# Substitutions at an antibody interface with a BolA family regulator

The target is a BolA family transcriptional regulator from Pseudomonadota. The site considered here is a largely helical surface, bordered by loops and a strand, and the binder is an antibody Fv. Every effect on binding described below comes from a computed assessment of a computed structure, with no experimental measurement behind it.

Target sequence: MNTEQAIRERLSVLHPSAVELRDDSDSHAGHAGHRPGGGSHWQLTIVSEAFRGQPPVARHRMVYEALGDLMKRDIHALQIEAFAPEQL

Starting design: VH: QVQLQESGAGLVKPSETLSLTCGVAGGLIEDDLLSWIRQPPGKGLEWIGEIQYSGSTNYNPSLKSRVTISVDTSKSQFSLKLSSVTAADTAVYYCARFDSSEFAVGENYYWGQGTLVTVSS VL: DIQMTQSPSILSASVGDRVTITCRASQSIYRLLAWYQQKPGKAPTLVIYDASKLASGVPSRFSGTESGTEFTLTISSLQPDDFATYYCQQFMDKNYTFGQGTKLEIK

Predicted structure:
Amino acid sequence: MNTEQAIRERLSVLHPSAVELRDDSDSHAGHAGHRPGGGSHWQLTIVSEAFRGQPPVARHRMVYEALGDLMKRDIHALQIEAFAPEQL
Amino acid sequence: QVQLQESGAGLVKPSETLSLTCGVAGGLIEDDLLSWIRQPPGKGLEWIGEIQYSGSTNYNPSLKSRVTISVDTSKSQFSLKLSSVTAADTAVYYCARFDSSEFAVGENYYWGQGTLVTVSS
Amino acid sequence: DIQMTQSPSILSASVGDRVTITCRASQSIYRLLAWYQQKPGKAPTLVIYDASKLASGVPSRFSGTESGTEFTLTISSLQPDDFATYYCQQFMDKNYTFGQGTKLEIK
């Protein structure tokens, strides 16, 4: 299972209506934690009912907790945009 | 863009309760997260606690036994009470707000100008 | 609790210097970190949010980077307006702790 598939599988616990992932690793070449061949830096857009009534800091925690050990092993950096459905 | 303003007594006697109110110009909205922070003169910043629009709170564990934060949504205000104060509680007190209109953590954390509260020994 | 260990406590530098200030988190905080500048008698003002993003109106000589649990604020060419106290703050847990502060002084 590649990193993108693993991310999507982990985020399923939030029951998202949309998940958009972009591998942004090449724009971070030369930074600490960069790995040749990609998969280390990600941009995430996620839409979930679970975010309704939650401030941005809580939404980000929910995403990080869902990803769990992927954040320690596979994902060096993650940029998050987290929306409730009515915010689209 | 939203202005926050701290108000309350600037002088409090030891063993009494420090009480401050923060008015939020433009009103409160459901996703807001409202905080109190303090800074003793010449010292660093200390986060005191937060309250959600719903009334749900989280407090700095070192202060939790003495802190109460409350919100009055009809007045667009939230308040801080710190009981049993000592000279160590002398500080500039700031109120702050996470505005839910932005999704990047930190960018939307707006601060009031601060108010000095002195606990006279 | 997540402790934020900030270093150095005091940094003496001259106009034009490149300076770095470091915050280390006692555990993972991902990108949930902000950097603030504070002038005497004023509230802190945002410099960097989300670990590396420049706040609106902040000069491009400021930058933030992260590696694991270590976060760095860099000023590439120090200007007179940059002499101030700097704080990091984490937002990972429900106790948003600050670093101890770094006073940046003119040499």

Binder residues carry the prefix H: or L: for the heavy or light chain and are numbered sequentially along each; target residues have no prefix. In the starting model, H:Asp31 forms a salt bridge with Arg59, H:Leu33 rests against Pro55, CDR-L1 covers Tyr64, and CDR-L3 hydrogen-bonds to Arg61. Each variant is compared with the parent sequence, meaning the best design up to that point, which is replaced only when a variant ranks better.

## 1. H:Q52R/L:Y96T

The variant H:Q52R/L:Y96T ranks about level with the starting design. Where H:Gln52 only grazes Pro55, arginine lies against it and hydrogen-bonds to Gln54, but also approaches the positive charge of Arg61. The short L:Thr96 loses the tyrosine's hydrogen bond to Arg61. These effects may cancel, and neither substitution is kept.

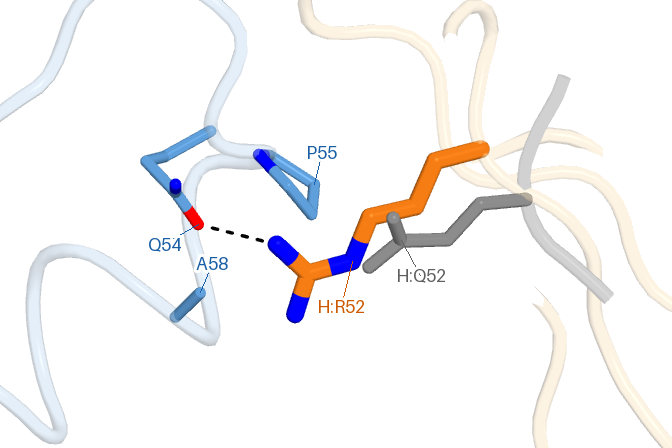
H:Q52R beside Gln54, Pro55 and Ala58, with the old side chain gray, the new one orange and target residues blue. Only one of the repeated predictions is pictured each time, with dashes for its possible hydrogen bonds; the discussion ignores those that don't recur across predictions.

## 2. H:L33D/L:Y30F/L:R31K

H:L33D/L:Y30F/L:R31K gives a predicted loss. The contacts offer little explanation: H:Asp33 still meets Pro55, L:Phe30 retains Tyr64 and Met71, and L:Lys31 sits more firmly against Tyr64 than the arginine does. One possible cost is the replacement of leucine by a charged group against a nonpolar proline ring.

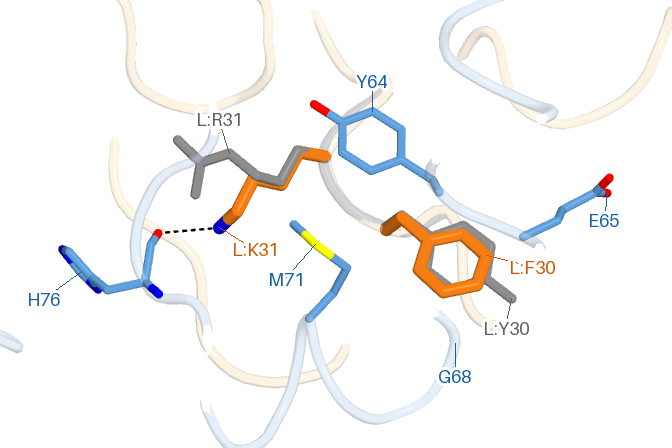
L:Y30F/L:R31K near Tyr64, Glu65 and Met71, with the old binder laid onto the new pose.

## 3. L:L32H/L:K53R

With L:L32H/L:K53R, the modelled interface deteriorates sharply. In the parent sequence, L:Leu32 lies against His60 and Tyr64, while L:Lys53 brushes Gln79. The variant cannot be placed reliably, so its contacts are unknown, although polar histidine may be a poor replacement for leucine beside these rings.

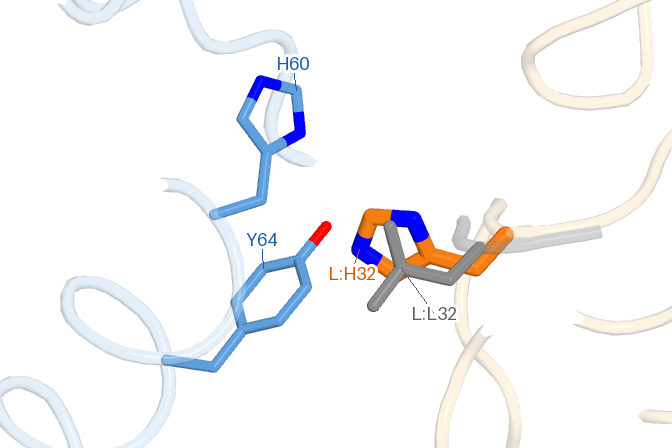
L:L32H beside His60 and Tyr64.

## 4. H:V105G/L:F91L

H:V105G/L:F91L leaves the ranking essentially unchanged. Glycine gives up the contacts of H:Val105 with Pro56, Val57 and His60. Meanwhile, L:Leu91 settles against Val57 and bonds through its backbone to Arg61, residues that the phenylalanine only skims, and L:Asp50 gains a hydrogen bond to Tyr64. The light chain may thus recover what the heavy chain loses.

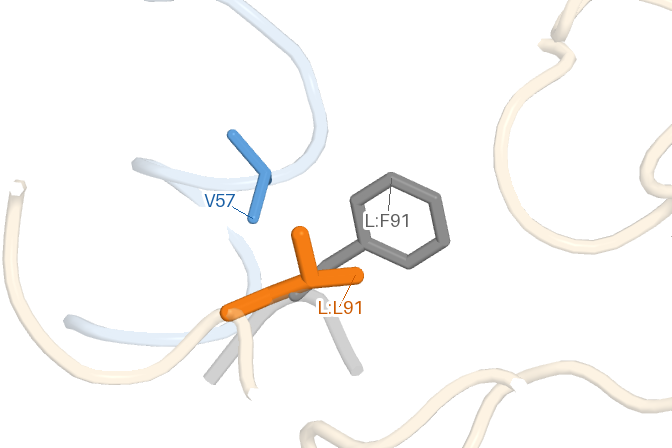
L:F91L next to Val57.

## 5. H:Q52R/H:E107L/L:S52T

H:Q52R/H:E107L/L:S52T produces a predicted gain and becomes the parent sequence. H:Glu107 has no stable target contact, whereas leucine reaches Val57 and His60, plausibly suiting this partly nonpolar patch better than a carboxylate. H:Arg52 again hydrogen-bonds to Gln54, and neither L:Ser52 nor L:Thr52 engages the target steadily.

Elsewhere, L:Tyr30 extends to Glu65 and Gly68, and H:Asp31 exchanges contact with Gly53 for a hydrogen bond to Gln87. The leucine is an attractive explanation, but its contribution is not isolated.

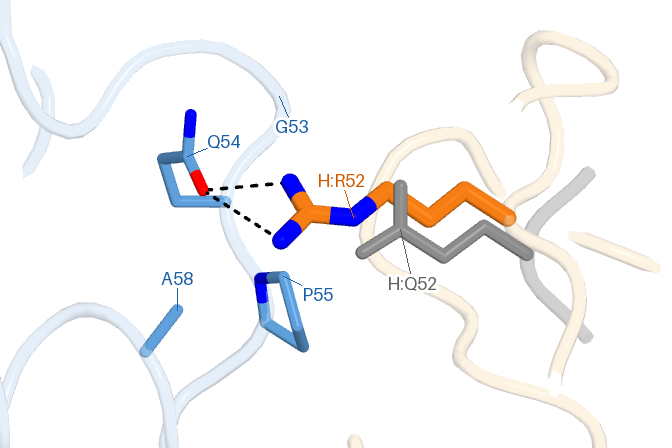
H:Q52R with Gly53, Gln54, Pro55 and Ala58.

## 6. H:L107Q/L:Y30N/L:R31Y

The combination H:L107Q/L:Y30N/L:R31Y ranks worse than the new parent sequence. H:Gln107 loses the leucine's contacts with Val57 and His60. L:Asn30 hydrogen-bonds to Tyr64 and the Leu78 backbone but abandons Glu65, Gly68 and Met71. L:Tyr31 bonds to His28 and meets Ala77 and Gln79, replacing the arginine's contacts with Tyr64 and the backbone of Ile75 and His76. The new polar interactions apparently fail to repay the lost packing.

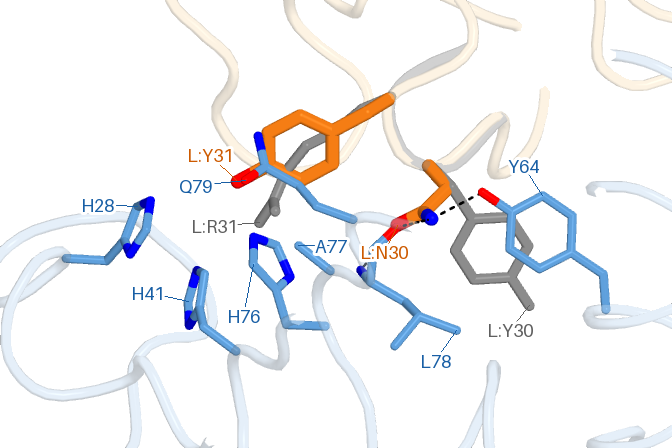
L:Y30N/L:R31Y near His28, Tyr64, Ala77, Leu78 and Gln79, with the old binder superimposed on the new pose.

## 7. L:S28Q/L:Y30L/L:F91Q

A large predicted loss follows L:S28Q/L:Y30L/L:F91Q, and no dependable pose emerges. In the parent sequence, L:Ser28 scarcely reaches Lys72, but L:Tyr30 spreads across Tyr64, Glu65, Gly68 and Met71, and L:Phe91 meets Val57 while its backbone bonds to Arg61. Removing both aromatic rings probably matters more than altering the peripheral serine.

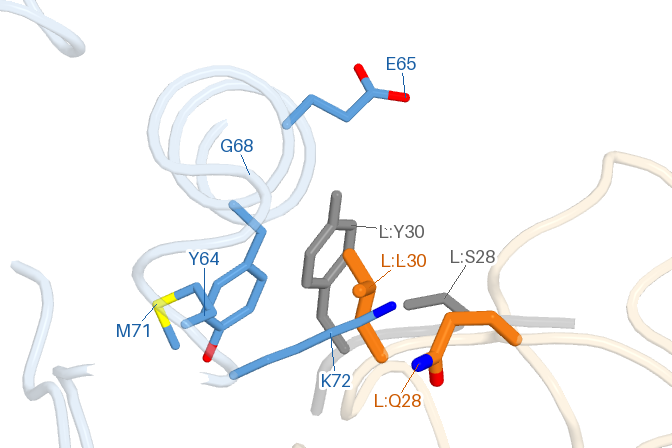
L:S28Q/L:Y30L near Tyr64, Met71 and Lys72, with the variant laid onto the earlier design's pose.

## 8. H:L33K/L:Y30F/L:R31Q

H:L33K/L:Y30F/L:R31Q ranks far worse, and its position on the target is uncertain. The substitutions put a charge where H:Leu33 meets Pro55, remove the L:Tyr30 hydroxyl, and replace the arginine that bonds to the Ile75 and His76 backbone. Variant 2 also combines L:Phe30 with a charged replacement for H:Leu33, so either feature could underlie both losses.

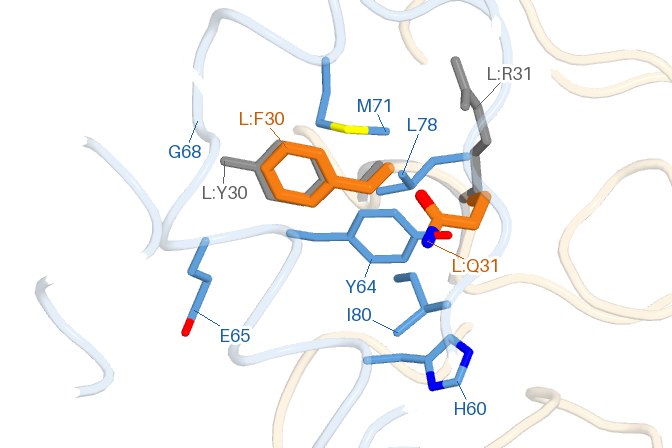
L:Y30F/L:R31Q near Tyr64, Met71 and Leu78, with the variant superimposed on the earlier design's pose.

## 9. H:L33W/L:R31E/L:Y96V

The modelled interface deteriorates greatly under H:L33W/L:R31E/L:Y96V. Without a trustworthy pose, only the former contacts offer clues. Tryptophan may be too bulky beside Pro55, glutamate cannot donate the arginine's hydrogen bonds to the target backbone, and valine lacks the hydroxyl available to L:Tyr96 for bonding to Arg61.

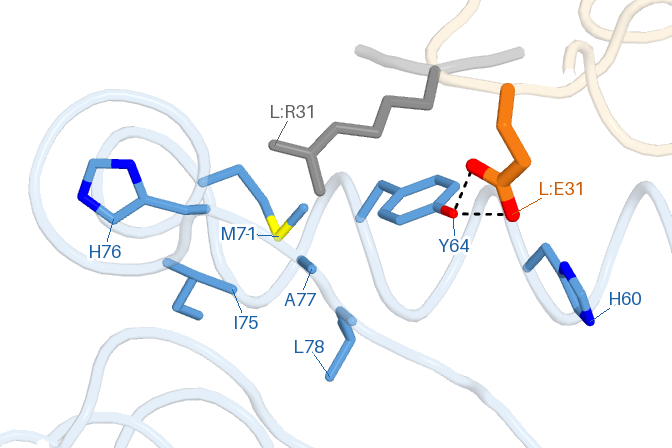
L:R31E with Tyr64, Ile75, His76 and Leu78.

## 10. H:D31P/L:L32I/L:Y96H

H:D31P/L:L32I/L:Y96H brings a large predicted loss and leaves the complex poorly defined. Proline cannot reproduce the salt bridge from H:Asp31 to Arg59, and the bond to Gln87 is also at risk. The other substitutions reshape the leucine lying against Arg61 and Tyr64 and shorten the residue bonded to Arg61, so the cost may be shared.

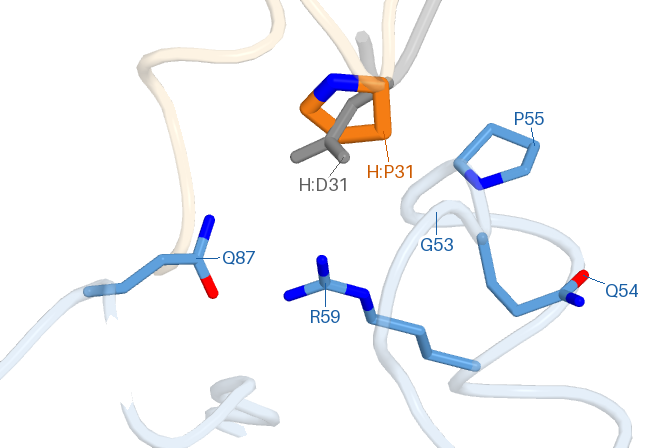
H:D31P near Gly53, Arg59 and Gln87.

## 11. H:D31F/H:G106Y/L:D50W

The variant H:D31F/H:G106Y/L:D50W ranks far worse, with no credible placement. Aromatic rings replace both the aspartate paired with Arg59 and the aspartate hydrogen-bonded to Tyr64. H:Gly106 has no lasting target contact, but tyrosine there could crowd CDR-H3. Lost polar pairing and excess bulk are both plausible causes.

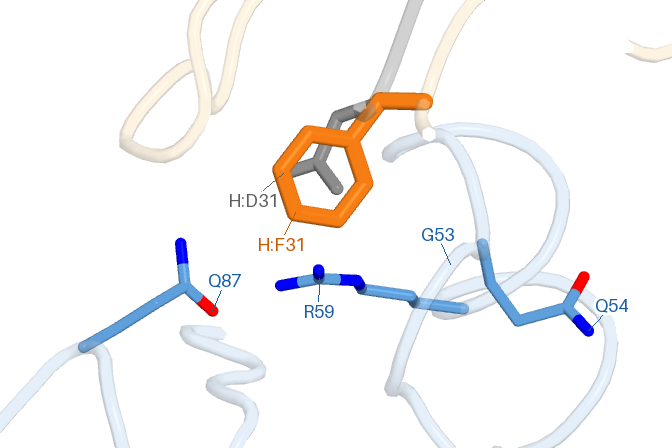
H:D31F beside Gly53, Gln54, Arg59 and Gln87.

## 12. L:F91E/L:M92H

With L:F91E/L:M92H, the predicted loss is large and the new contacts cannot be assigned. Both original residues hydrogen-bond to Arg61 through their backbones, while L:Phe91 lies against Val57 and L:Met92 against Arg61 and Glu65. Although glutamate might seem a natural partner for Arg61, the result suggests that nonpolar side chains support this stretch of CDR-L3 better.

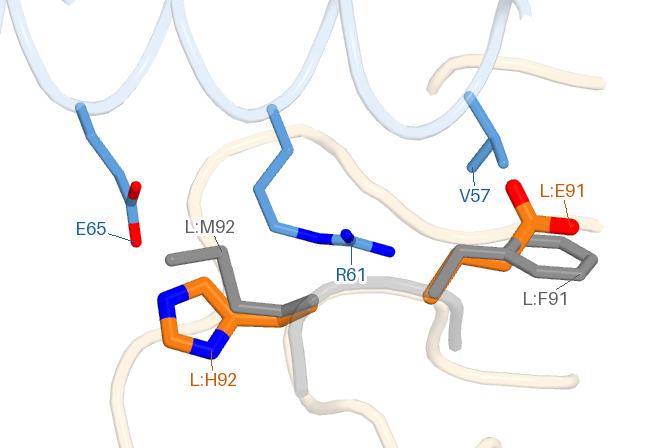
L:F91E/L:M92H near Val57, Arg61 and Glu65, with the variant laid onto the earlier design's pose.

## 13. L:R31Q/L:K53N

The modelled interface improves with L:R31Q/L:K53N, and both substitutions enter the parent sequence. L:Gln31 keeps the contact with Tyr64, adds Met71, and bonds to the backbone of Leu78 instead of Ile75 and His76. L:Asn53 also bonds to the Leu78 backbone and rests against Gln79, where lysine makes only glancing contact.

Neutral amides can both donate and accept hydrogen bonds, which may suit the exposed backbone of this strand. L:Asp50 also gains a bond to His60, while H:Asp31 trades Gln87 for Gly53. The presence of L:R31Q in variant 8 shows how a workable substitution can be hidden within an unfavorable combination.

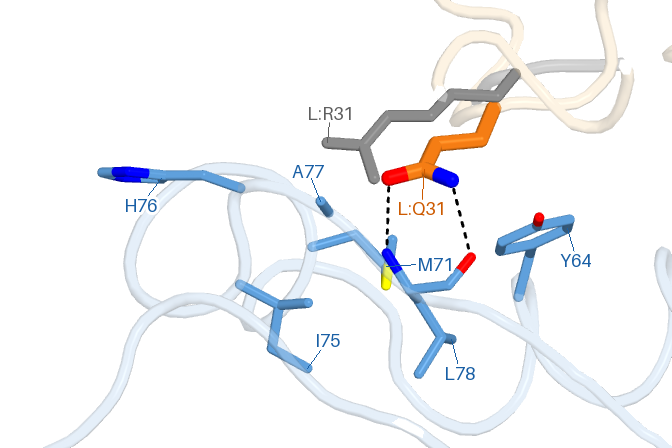
L:R31Q among Tyr64, Met71, Ile75, His76 and Leu78.

## 14. H:D31N/L:Q31V/L:D93R

Against the updated parent sequence, H:D31N/L:Q31V/L:D93R ranks far worse and yields no reliable complex. Asparagine preserves the size of H:Asp31 but removes the charge facing Arg59, and valine lacks the amide of L:Gln31, which bonds to Leu78. Replacing L:Asp93, at the fringe of Arg61, with arginine could add repulsion.

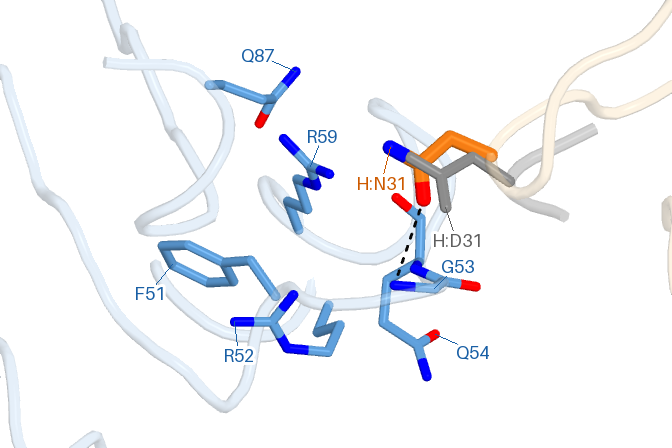
H:D31N with Gly53, Gln54, Arg59 and Gln87.

## 15. H:D31L/L:M92A

H:D31L/L:M92A causes a large predicted loss, leaving the pose unresolved. Leucine cannot form the aspartate's salt bridge with Arg59, whereas alanine could in principle retain the backbone bond from L:Met92 to Arg61. This points toward the aspartate, although a structural role for methionine cannot be excluded.

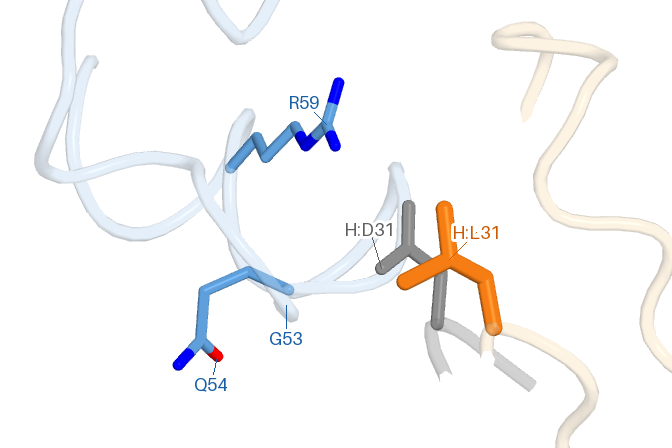
H:D31L next to Gly53, Gln54 and Arg59.

## 16. H:G106A/L:N53K

Under H:G106A/L:N53K, the modelled interface deteriorates. H:Ala106, like the glycine, remains marginal to Pro56. Restoring L:Lys53 removes the asparagine's bond to Leu78 and loosens contact with Gln79, and L:Gln31 no longer lies against Tyr64 and Met71. This supports a role for L:Asn53, though alanine may also restrict CDR-H3.

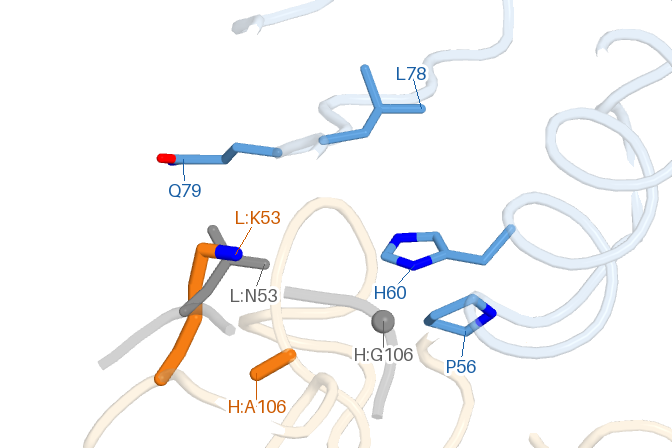
H:G106A/L:N53K with Pro56, His60, Leu78 and Gln79.

## 17. H:D99E/H:L107I/L:N53Y

H:D99E/H:L107I/L:N53Y ranks about the same as the parent sequence and is not retained. L:Tyr53 lacks the bond to Leu78 but lies along Ala77, Leu78 and Gln79, suggesting that packing can stand in for it. H:Ile107 keeps Val57 and adds Pro56 and His60, while H:Glu99 stays as peripheral as the aspartate. Other gains in CDR-H3 may offset light-chain contacts lost at His60.

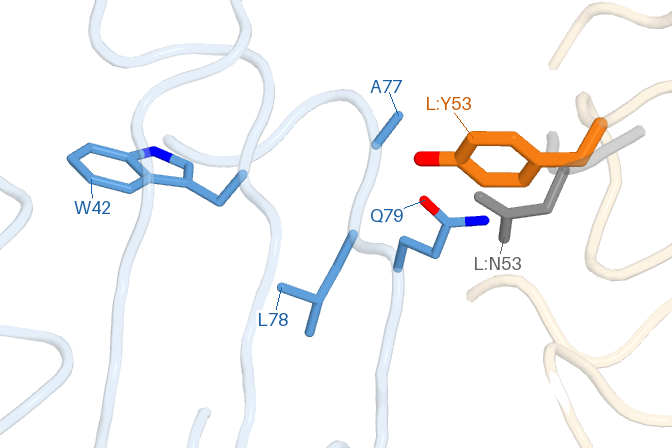
L:N53Y beside Trp42, Ala77, Leu78 and Gln79.

## 18. H:L33M/H:D99V

The variant H:L33M/H:D99V ranks far worse. H:Met33 keeps Pro55 and reaches Val57, which H:Leu107 ceases to contact, while H:Val99 only brushes Pro56, as the aspartate does. These modest shifts do not explain so large a predicted loss.

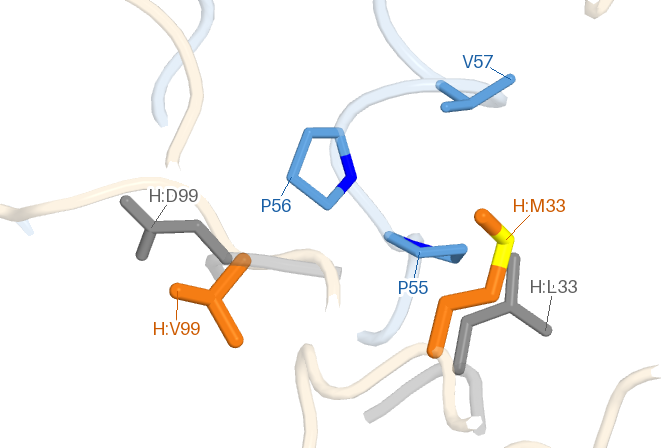
H:L33M/H:D99V near Pro55, Pro56 and Val57.

## The resulting design and the target's preferences

The best design overall is variant 13, which carries H:Q52R/H:E107L/L:S52T from variant 5 together with L:R31Q/L:K53N. It ranks far better than the starting design, and its interface is predicted with moderate confidence.

Final design: VH: QVQLQESGAGLVKPSETLSLTCGVAGGLIEDDLLSWIRQPPGKGLEWIGEIRYSGSTNYNPSLKSRVTISVDTSKSQFSLKLSSVTAADTAVYYCARFDSSEFAVGLNYYWGQGTLVTVSS VL: DIQMTQSPSILSASVGDRVTITCRASQSIYQLLAWYQQKPGKAPTLVIYDATNLASGVPSRFSGTESGTEFTLTISSLQPDDFATYYCQQFMDKNYTFGQGTKLEIK

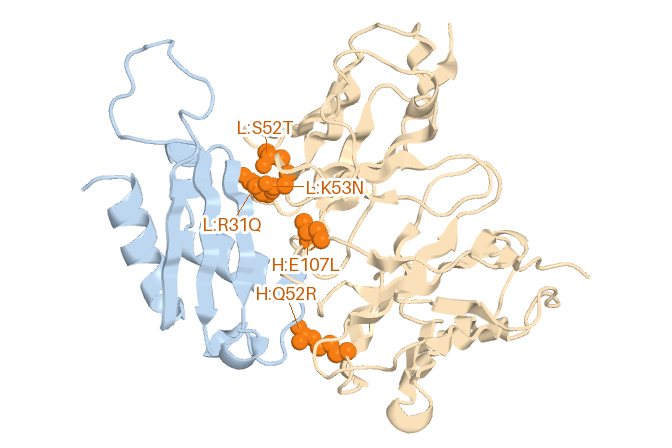
The whole final complex, with the target pale blue, the binder pale orange and side chains that differ from the start shown as orange spheres.

On the heavy chain, the predictions favor an acidic H:Asp31 opposite Arg59, a long hydrogen-bond donor such as H:Arg52 near Gln54, and aliphatic side chains on the nonpolar patch, with H:Leu33 against Pro55 and H:Leu107, or perhaps isoleucine, against Val57.

On the light chain, they favor the aromatic L:Tyr30 and nonpolar L:Leu32 around Tyr64, with L:Asp50 bonding to His60 and Tyr64. L:Phe91 covers Val57, where leucine also appears tolerable, and Arg61 is held by L:Tyr96 and the backbones of L:Phe91 and L:Met92. Along the strand, the amides L:Gln31 and L:Asn53 are preferred to the original basic pair, although L:Tyr53 appears to be an alternative.

The predictions argue against removing the charge of H:Asp31, replacing H:Leu33, L:Tyr30 or L:Leu32 even conservatively, or exchanging L:Phe91 for a polar residue. Because every variant combines substitutions, these preferences are inferred from recurring patterns. Together they describe a binder that keeps its salt bridge, covers the nonpolar surface of the helices and offers neutral partners to the Leu78 backbone.